# Mutations in a minibinder against a bacterial DUF6036 domain-containing protein

Target, the DUF6036 domain-containing protein: MGDGEPEELESRAPEGKDLAFLCRELNERNAQYVIVGGFAIIAAGYARTTVDIDILIGNSVENEARVFDALAKLPDGCVRELQPGDVGAYMVVRVADEIVVDLMASASGIGYDEASKDIVWRELAGVQIPFASPALLWRMKRVTGRDKDAGDLSFLRQWFASQGQAPPP

Starting binder, 76 residues: PSAEAERDLAQLAREMSDLSGMRVRVSADDDDEVHVVFFRKSGSKLEFQMPLSDLENSGLILRAYARRFLAQAKRM

Structure prediction before any mutation:
């Protein structure tokens, strides 16, 4: 018998409707954000699931406050324990509400100002969503060296080949 | 991480728990990232992640992380 914690809430995996809901709240507040990670890879055409929503956000206290107000619409509202400035102070701030939302001000050295120039807008359930482009996802993932990214990188190589392109350097 | 580093992380978790009044878990993963998890009474969690840099020895890195995380725990 392990020494596991007594009863622990486990978040459920997010679905497309969760992403649309959150992005609607972000859009209504004029938050600066880009959807990265698993949902962005899925949006590029890779058939897989994901266990969280990954969001690269503008690194200002004003924008962090807007993002937190949007996330406060999640059922528990645990994001209210954060203060503007917290996301910029860490590599990732994970908000484990009913669903998991990961917030970051930089991914692989790429901040919002740079990332926002390389997005693909897609509509989901009537909501316009800024996804990191395949080229941006490649740049973010190629330098990490993590085993979990190998499948995504393989997909992205094939995506570039399908466009008659080599992956960016 | 070393057994010494794991003991230091465990003590840090206890200190953060005392300061925040929350249950706190501190761990390092296979990518040398430090994960600090604050468990709320509702069952939800807030987690803060920092790289465990190899620019300095682990003792100096852990002390820098301790200062930041203790300050965070005071605000929680």
């Amino acid at each position: 018998m392990g020494d596991g914690e007594p009863e622990e809430l486990e978040s459920r995996a997010p679905e497309g409707k969760d992403l649309a809901f959150l992005c609607r709240e972000l859009n209504e507040r004029n938050a600066q954000y880009v959807i990265v990670g698993g949902f962005a890879i899925i949006a590029a055409g890779y058939a897989r699931t994901t266990v969280d929503i990954d969001i690269l956000i503008g690194n200002s206290v004003e924008n962090e406050a807007r993002v937190f107000d949007a996330l406060a619409k999640l059922p528990d509202g645990c994001v209210r324990e954060l203060q503007p400035g917290d996301v910029g102070a860490y590599m990732v701030v994970r908000v484990a509400d009913e669903i998991v939302v990961d917030l970051m001000a930089s991914a692989s050295g790429i901040g919002y100002d740079e990332a926002s120039k390389d997005i693909v807008w897609r509509e989901l359930a009537g909501v316009q969503i800024p996804f990191a482009s395949p080229a941006l996802l490649w740049r973010m993932k190629r330098v990490t060296g993590r085993d979990k990214d190998a499948g995504d990188l393989s997909f992205l190589r094939q995506w570039f080949a399908s466009q008659g392109q080599a992956p960016p350097p | 991480p070393s057994a010494e580093a794991e003991r230091d992380l465990a003590q840090l978790a206890r200190e953060m728990s005392d300061l925040s009044g929350m249950r706190v878990r501190v761990s390092a993963d296979d990518d040398d990232e430090v994960h600090v998890v604050f468990f709320r009474k509702s069952g939800s969690k807030l987690e803060f992640q920092m790289p465990l840099s190899d620019l300095e020895n682990s003792g100096l890195i852990l002390r820098a992380y301790a200062r930041r995380f203790l300050a965070q725990a005071k605000r929680m």

The binder's third strand pairs with the target strand running from Met91 to Ala96, while its third helix lies near target Gln83, Asp86 and Tyr90. All structures and binding outcomes here are computed predictions, not assay results.

Each mutant is made from and compared with the baseline, the best design so far. Residues belong to the binder unless labelled as the target's.

## The strands and their surroundings

With arginine in place of Leu46, the binder is predicted to show a large loss in affinity. Leu46 reaches from the third strand to target Cys78, Glu81, Leu82 and Val95. This mostly nonpolar patch probably cannot bury a charge, though the mutant gives no reliable complex to inspect.

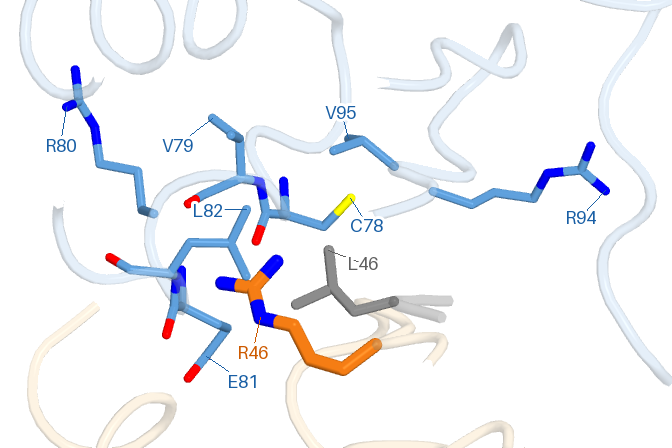
Arginine (orange) in place of Leu46 (gray), overlaid on the earlier pose, with target residues including Cys78, Glu81, Leu82 and Val95 in blue. Throughout, dashed lines are the polar contacts of just the one model drawn; the text goes by what most predictions agree on, which may be fewer bonds.

Versus the baseline, the mutant with serine in place of Phe39 is predicted to be the weaker binder. Either side chain only grazes target Glu8, so direct contact explains little. Serine may support the second strand less well; neighbouring Arg40 loses its salt bridge to target Glu81.

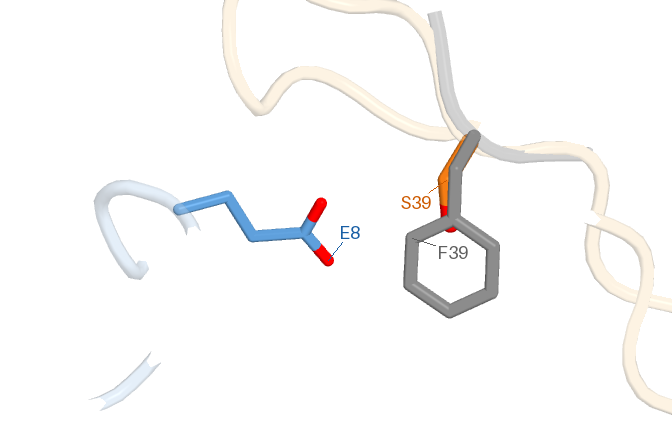
Serine in place of Phe39, near target Glu8.

With lysine in place of Arg25, valine in place of Phe39, tryptophan in place of Glu47 and glutamine in place of Met76, modelled binding falls far short of the baseline. Glu47 normally lies against target Arg94, their backbones hydrogen-bonded. A bulky, neutral ring may suit that spot poorly, but without a dependable pose or single mutants, the cause stays open.

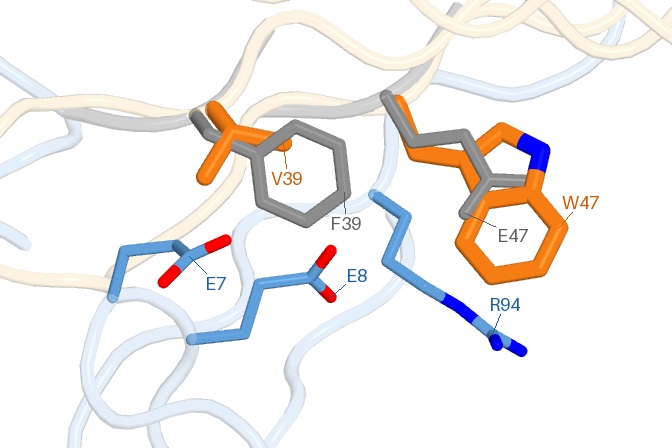
Tryptophan in place of Glu47 and valine in place of Phe39, with target Glu7, Glu8 and Arg94.

With valine in place of Glu33, glutamate in place of Lys41, isoleucine in place of Leu62 and glycine in place of Arg75, predicted binding strength is higher than the baseline's. Val33 keeps the contact with target Met91, plausibly a better nonpolar match, and Ile62 and Ile61 now meet target Tyr90. Position 41 stays off the interface, while Gly75 gives up arginine's hold on target Gln83 and Asp86. No mutation can be credited alone, and all four carry forward.

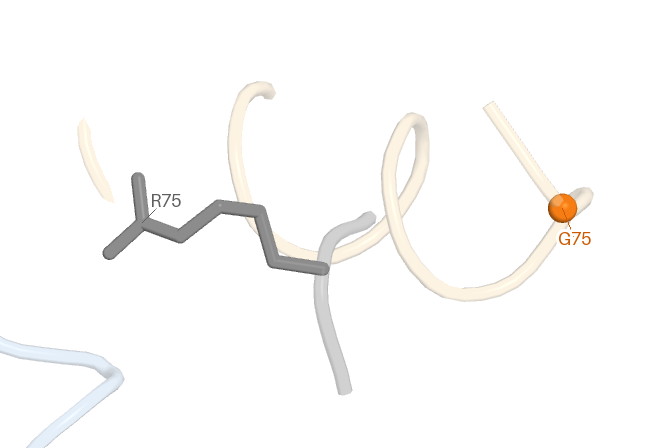
Glycine in place of Arg75, with the old binder overlaid on the new pose and no target residue close enough to draw.

## Along the paired strand

Introducing asparagine in place of Gln49 is expected to lower binding. Both residues form backbone hydrogen bonds with target Met91 and Val92 and rest against the latter. The side chain is one carbon shorter, but the contacts do not explain the loss.

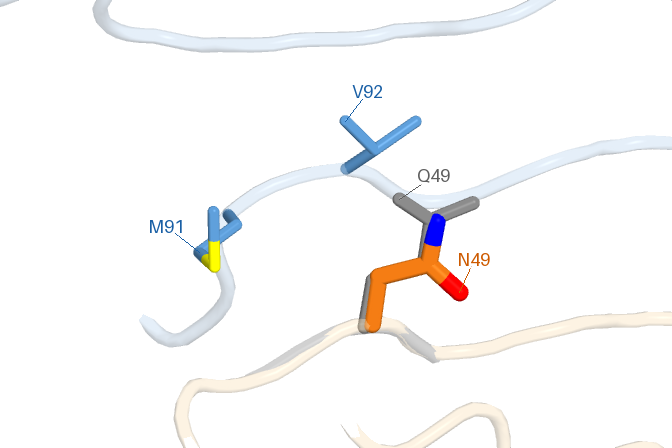
Asparagine in place of Gln49, beside target Met91 and Val92.

For tyrosine in place of Lys45, the computed result is parity with the baseline. The backbone bond to target Ala96 survives, and a salt bridge to target Glu8 gives way to packing against target Arg94. The trade seems even, and Lys45 stays.

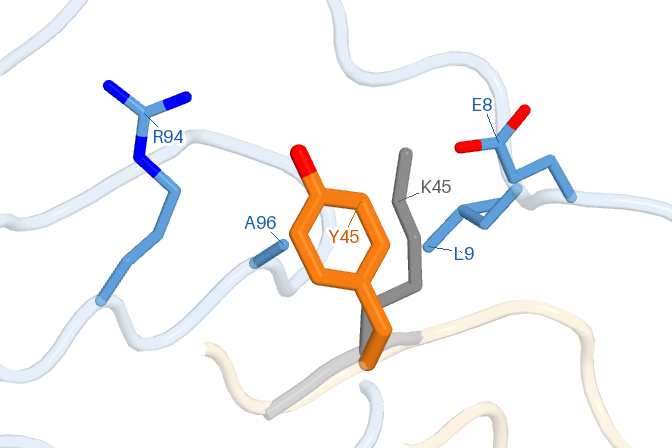
Tyrosine in place of Lys45, with target Glu8, Leu9, Arg94 and Ala96.

## Both ends of the third helix

With serine in place of Ile61, the binder is predicted to show a large gain in affinity. Ile61, in the loop before the helix, leans on target Tyr90, whereas serine makes no lasting contact. In the mutant, Phe69 and Ala73 lie against that tyrosine, Phe48 reaches target Asp86, and Arg68 releases target Gln83 and Asp86. A small polar residue may let the helix settle more favorably. Ser61 joins the baseline.

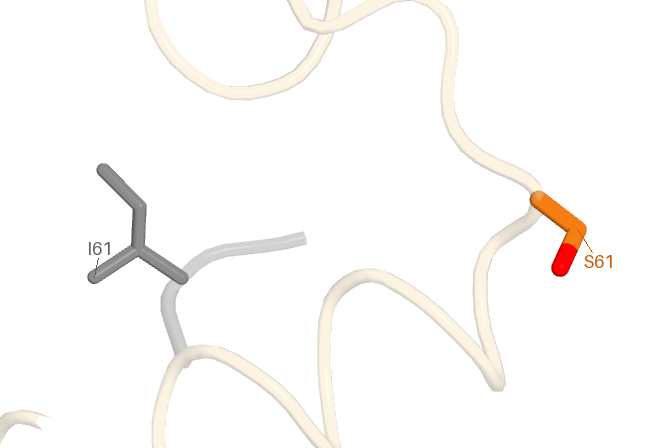
Serine in place of Ile61, with the old binder overlaid on the new pose and no target residue near enough to show.

Versus that baseline, the mutant with phenylalanine in place of Lys74 is predicted to be the stronger binder. Lysine's salt bridge to target Glu81 is replaced by ring packing against target Glu81 and Leu82, and Ala73 gains a backbone hydrogen bond to target Gln83. Covering this surface seems worth more than the charge pair, and Phe74 is kept.

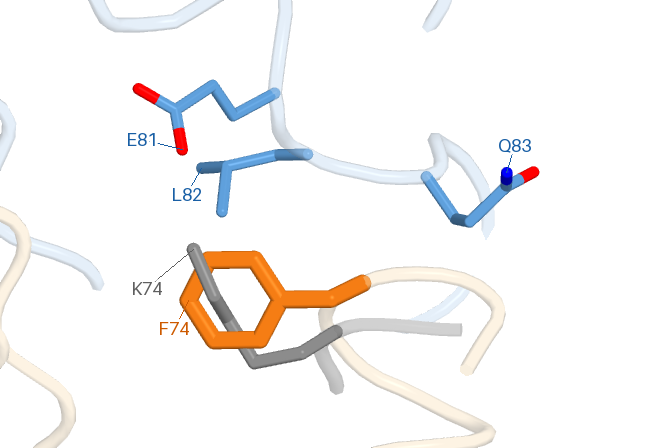
Phenylalanine in place of Lys74, with target Glu81, Leu82 and Gln83.

## The rim of the site

With isoleucine in place of Phe39, modelled binding parallels the baseline. Isoleucine adds contact with target Glu8, while Ala73 loses its bond to target Gln83. Given the serine result, position 39 probably needs hydrophobic bulk for the binder's own fold. Phe39 remains.

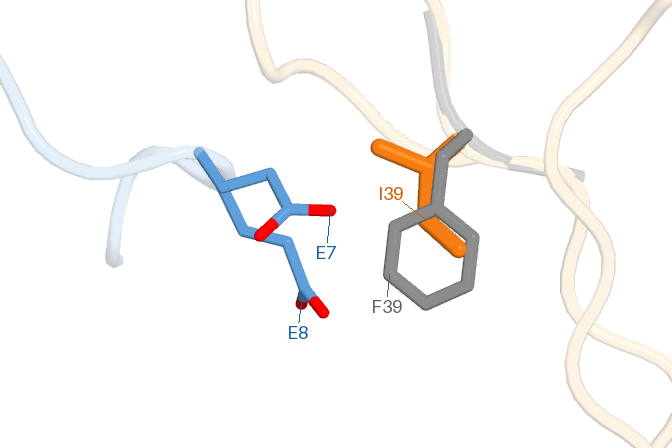
Isoleucine in place of Phe39, near target Glu7 and Glu8.

Predicted binding strength with isoleucine in place of Asp54 is level with the baseline. The aspartate, on the second helix, only brushes target Ala89, and isoleucine finds no steady partner, so little seems at stake. Asp54 is retained.

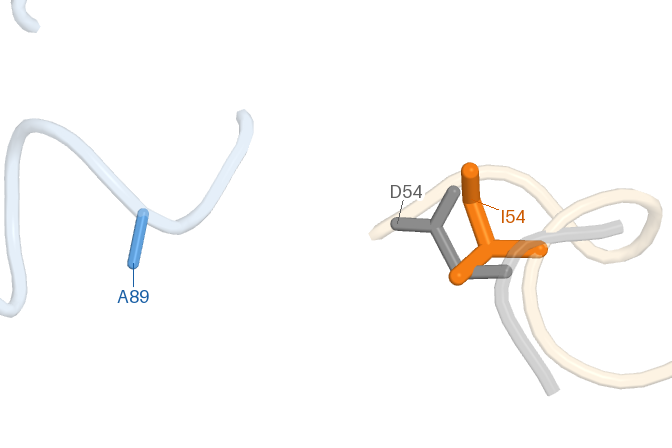
Isoleucine in place of Asp54, near target Ala89.

## The helix tip and the neighbouring sheet

Introducing asparagine in place of Phe74 is expected to lower binding sharply. The small amide merely skims target Glu81 and Gln83, and both the ring's packing and Ala73's backbone bond disappear. This suggests that the position needs a sizeable nonpolar surface.

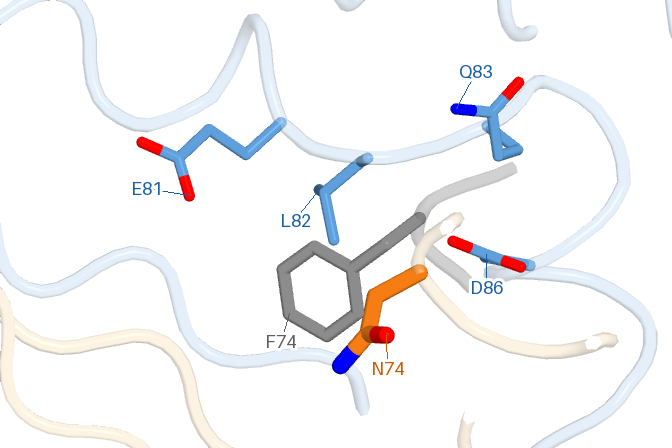
Asparagine in place of Phe74, with target Glu81, Leu82, Gln83 and Asp86.

For phenylalanine in place of Ala73, the computed result is a large loss relative to the baseline. The backbone bond to target Gln83 goes, leaving only glancing contacts with target Glu81, Leu82, Gln83 and Asp86. The ring probably keeps the helix tip from approaching closely.

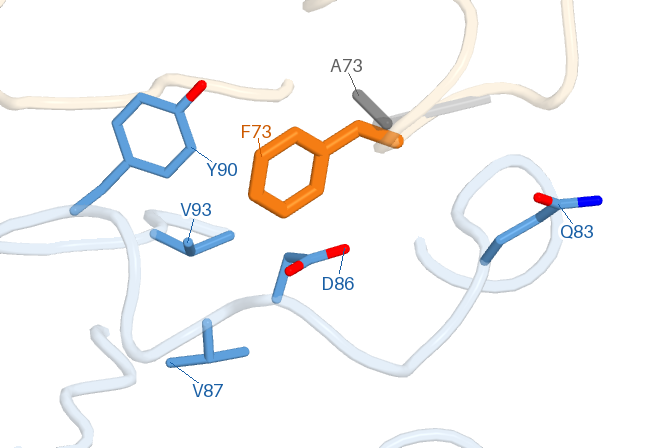
Phenylalanine in place of Ala73, with target Gln83, Asp86, Val87, Tyr90 and Val93.

With leucine in place of Val33, arginine in place of Glu47, and aspartate in place of both Phe69 and Gly75, the binder is predicted to lose much of its affinity. No trustworthy complex emerges. Arg47 could repel target Arg94, and Asp69 would put a charge where a ring meets target Tyr90, but neither effect is isolated.

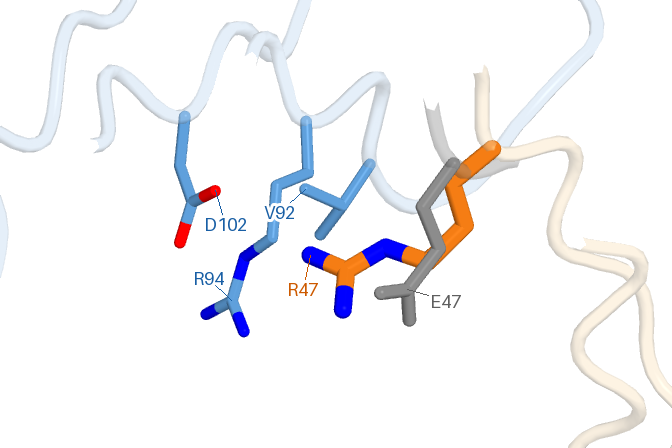
Arginine in place of Glu47, overlaid on the earlier pose, with target Val92, Arg94 and Asp102.

Versus the baseline, the mutant with leucine in place of Arg25, tyrosine in place of Gly43, histidine in place of Ser44 and valine in place of Phe69 is predicted to be the weaker binder. Position 25 has no steady contact either way, and Tyr43 gains packing against target Leu9. However, His44 lacks serine's hydrogen bond to target Asp76, and Val69 trades ring packing for a backbone hydrogen bond to target Tyr90. Either loss could contribute.

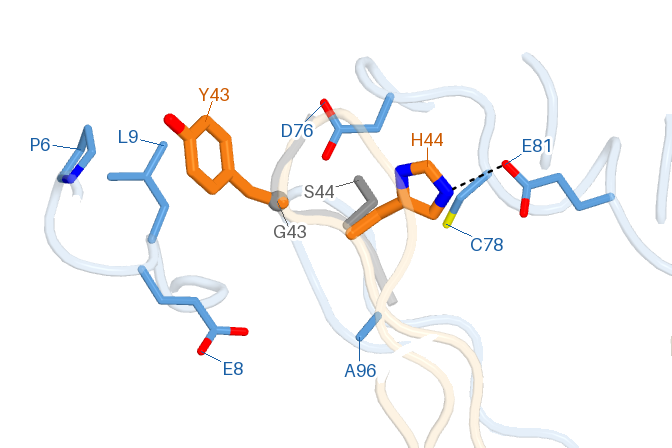
Histidine in place of Ser44 and tyrosine in place of Gly43, with target residues including Leu9, Asp76 and Cys78.

With asparagine in place of Asp31, lysine in place of Arg40, tryptophan in place of Phe74 and histidine in place of Gly75, modelled binding underperforms the baseline. Asn31 hardly reaches target Arg146, Lys40 preserves the salt bridge to target Glu81, and His75 rests on target Gln83. Trp74 meets target Glu81 but not Leu82, and Ala73 loses its backbone bond. The helix tip may be crowded, though the four effects cannot be separated.

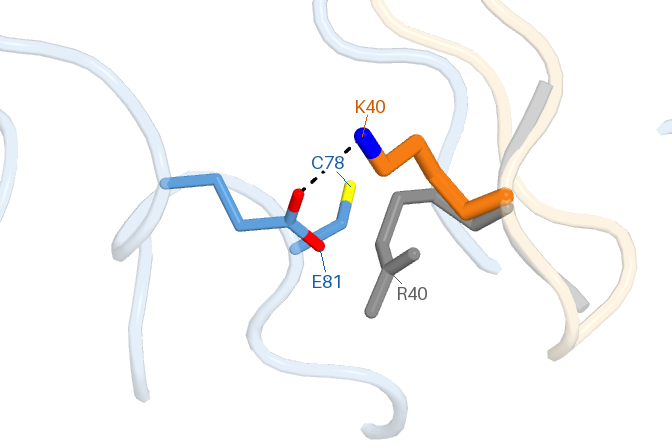
Lysine in place of Arg40, with target Cys78 and Glu81.

Predicted binding strength with lysine in place of Ala73 is far lower than the baseline's. Lysine gains a salt bridge to target Asp86 and a hydrogen bond to target Tyr90. Yet the backbone bond to target Gln83 is lost, as is Phe74's packing against target Glu81 and Leu82. As with phenylalanine, a large side chain here seems to unseat the tip.

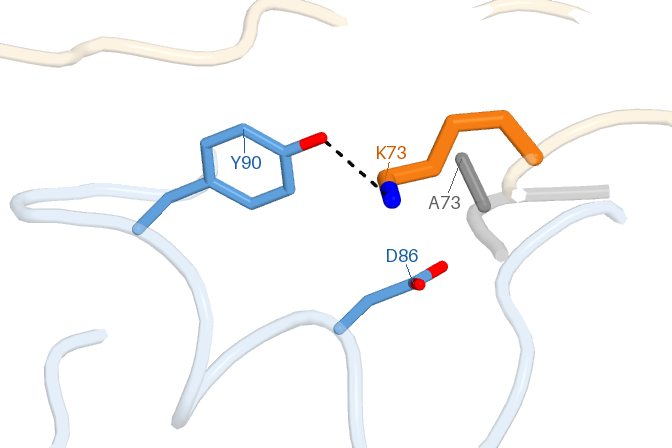
Lysine in place of Ala73, with target Asp86 and Tyr90.

## The whole interface

The best design of the series: PSAEAERDLAQLAREMSDLSGMRVRVSADDDDVVHVVFFRESGSKLEFQMPLSDLENSGLSIRAYARRFLAQAFGM

It differs from the start at Val33, Glu41, Ser61, Ile62, Phe74 and Gly75. It is predicted to bind far better, with a confidently modelled interface.

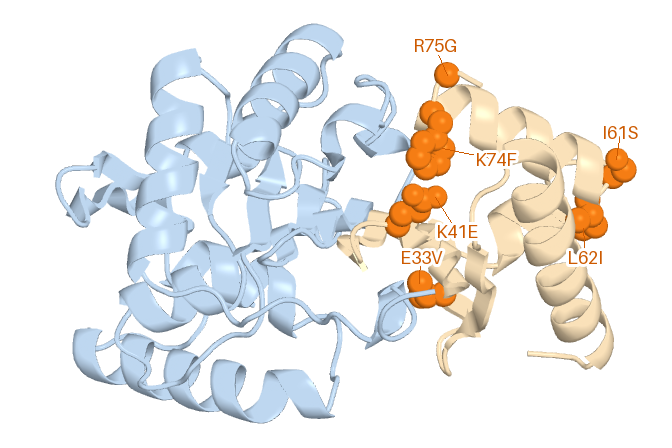
The final complex, with the target pale blue, the binder pale orange and side chains that differ from the start as orange spheres.

The predictions favor a strand whose backbone, at positions 45, 47 and 49, pairs with the target's Met91 to Ala96 stretch. Glutamine is preferred to asparagine at 49, while 45 accepts lysine or tyrosine. Nonpolar Leu46, Phe48, Met50 and Phe69 cover target Leu82, Tyr90, Val93 and Val95, and Val33 and Pro51 meet target Met91. At the polar edge, Ser42 and Ser44 bond to target Asp76, and Arg40 pairs with target Glu81.

They also favor serine over isoleucine at 61, a hydrophobic residue at 39, and a small alanine at 73 beside phenylalanine at 74. They argue against arginine at 46, bulk at 73 and a small polar residue at 74. Replacing Glu47 or Phe69 also looks risky, though that evidence comes only from combined mutations.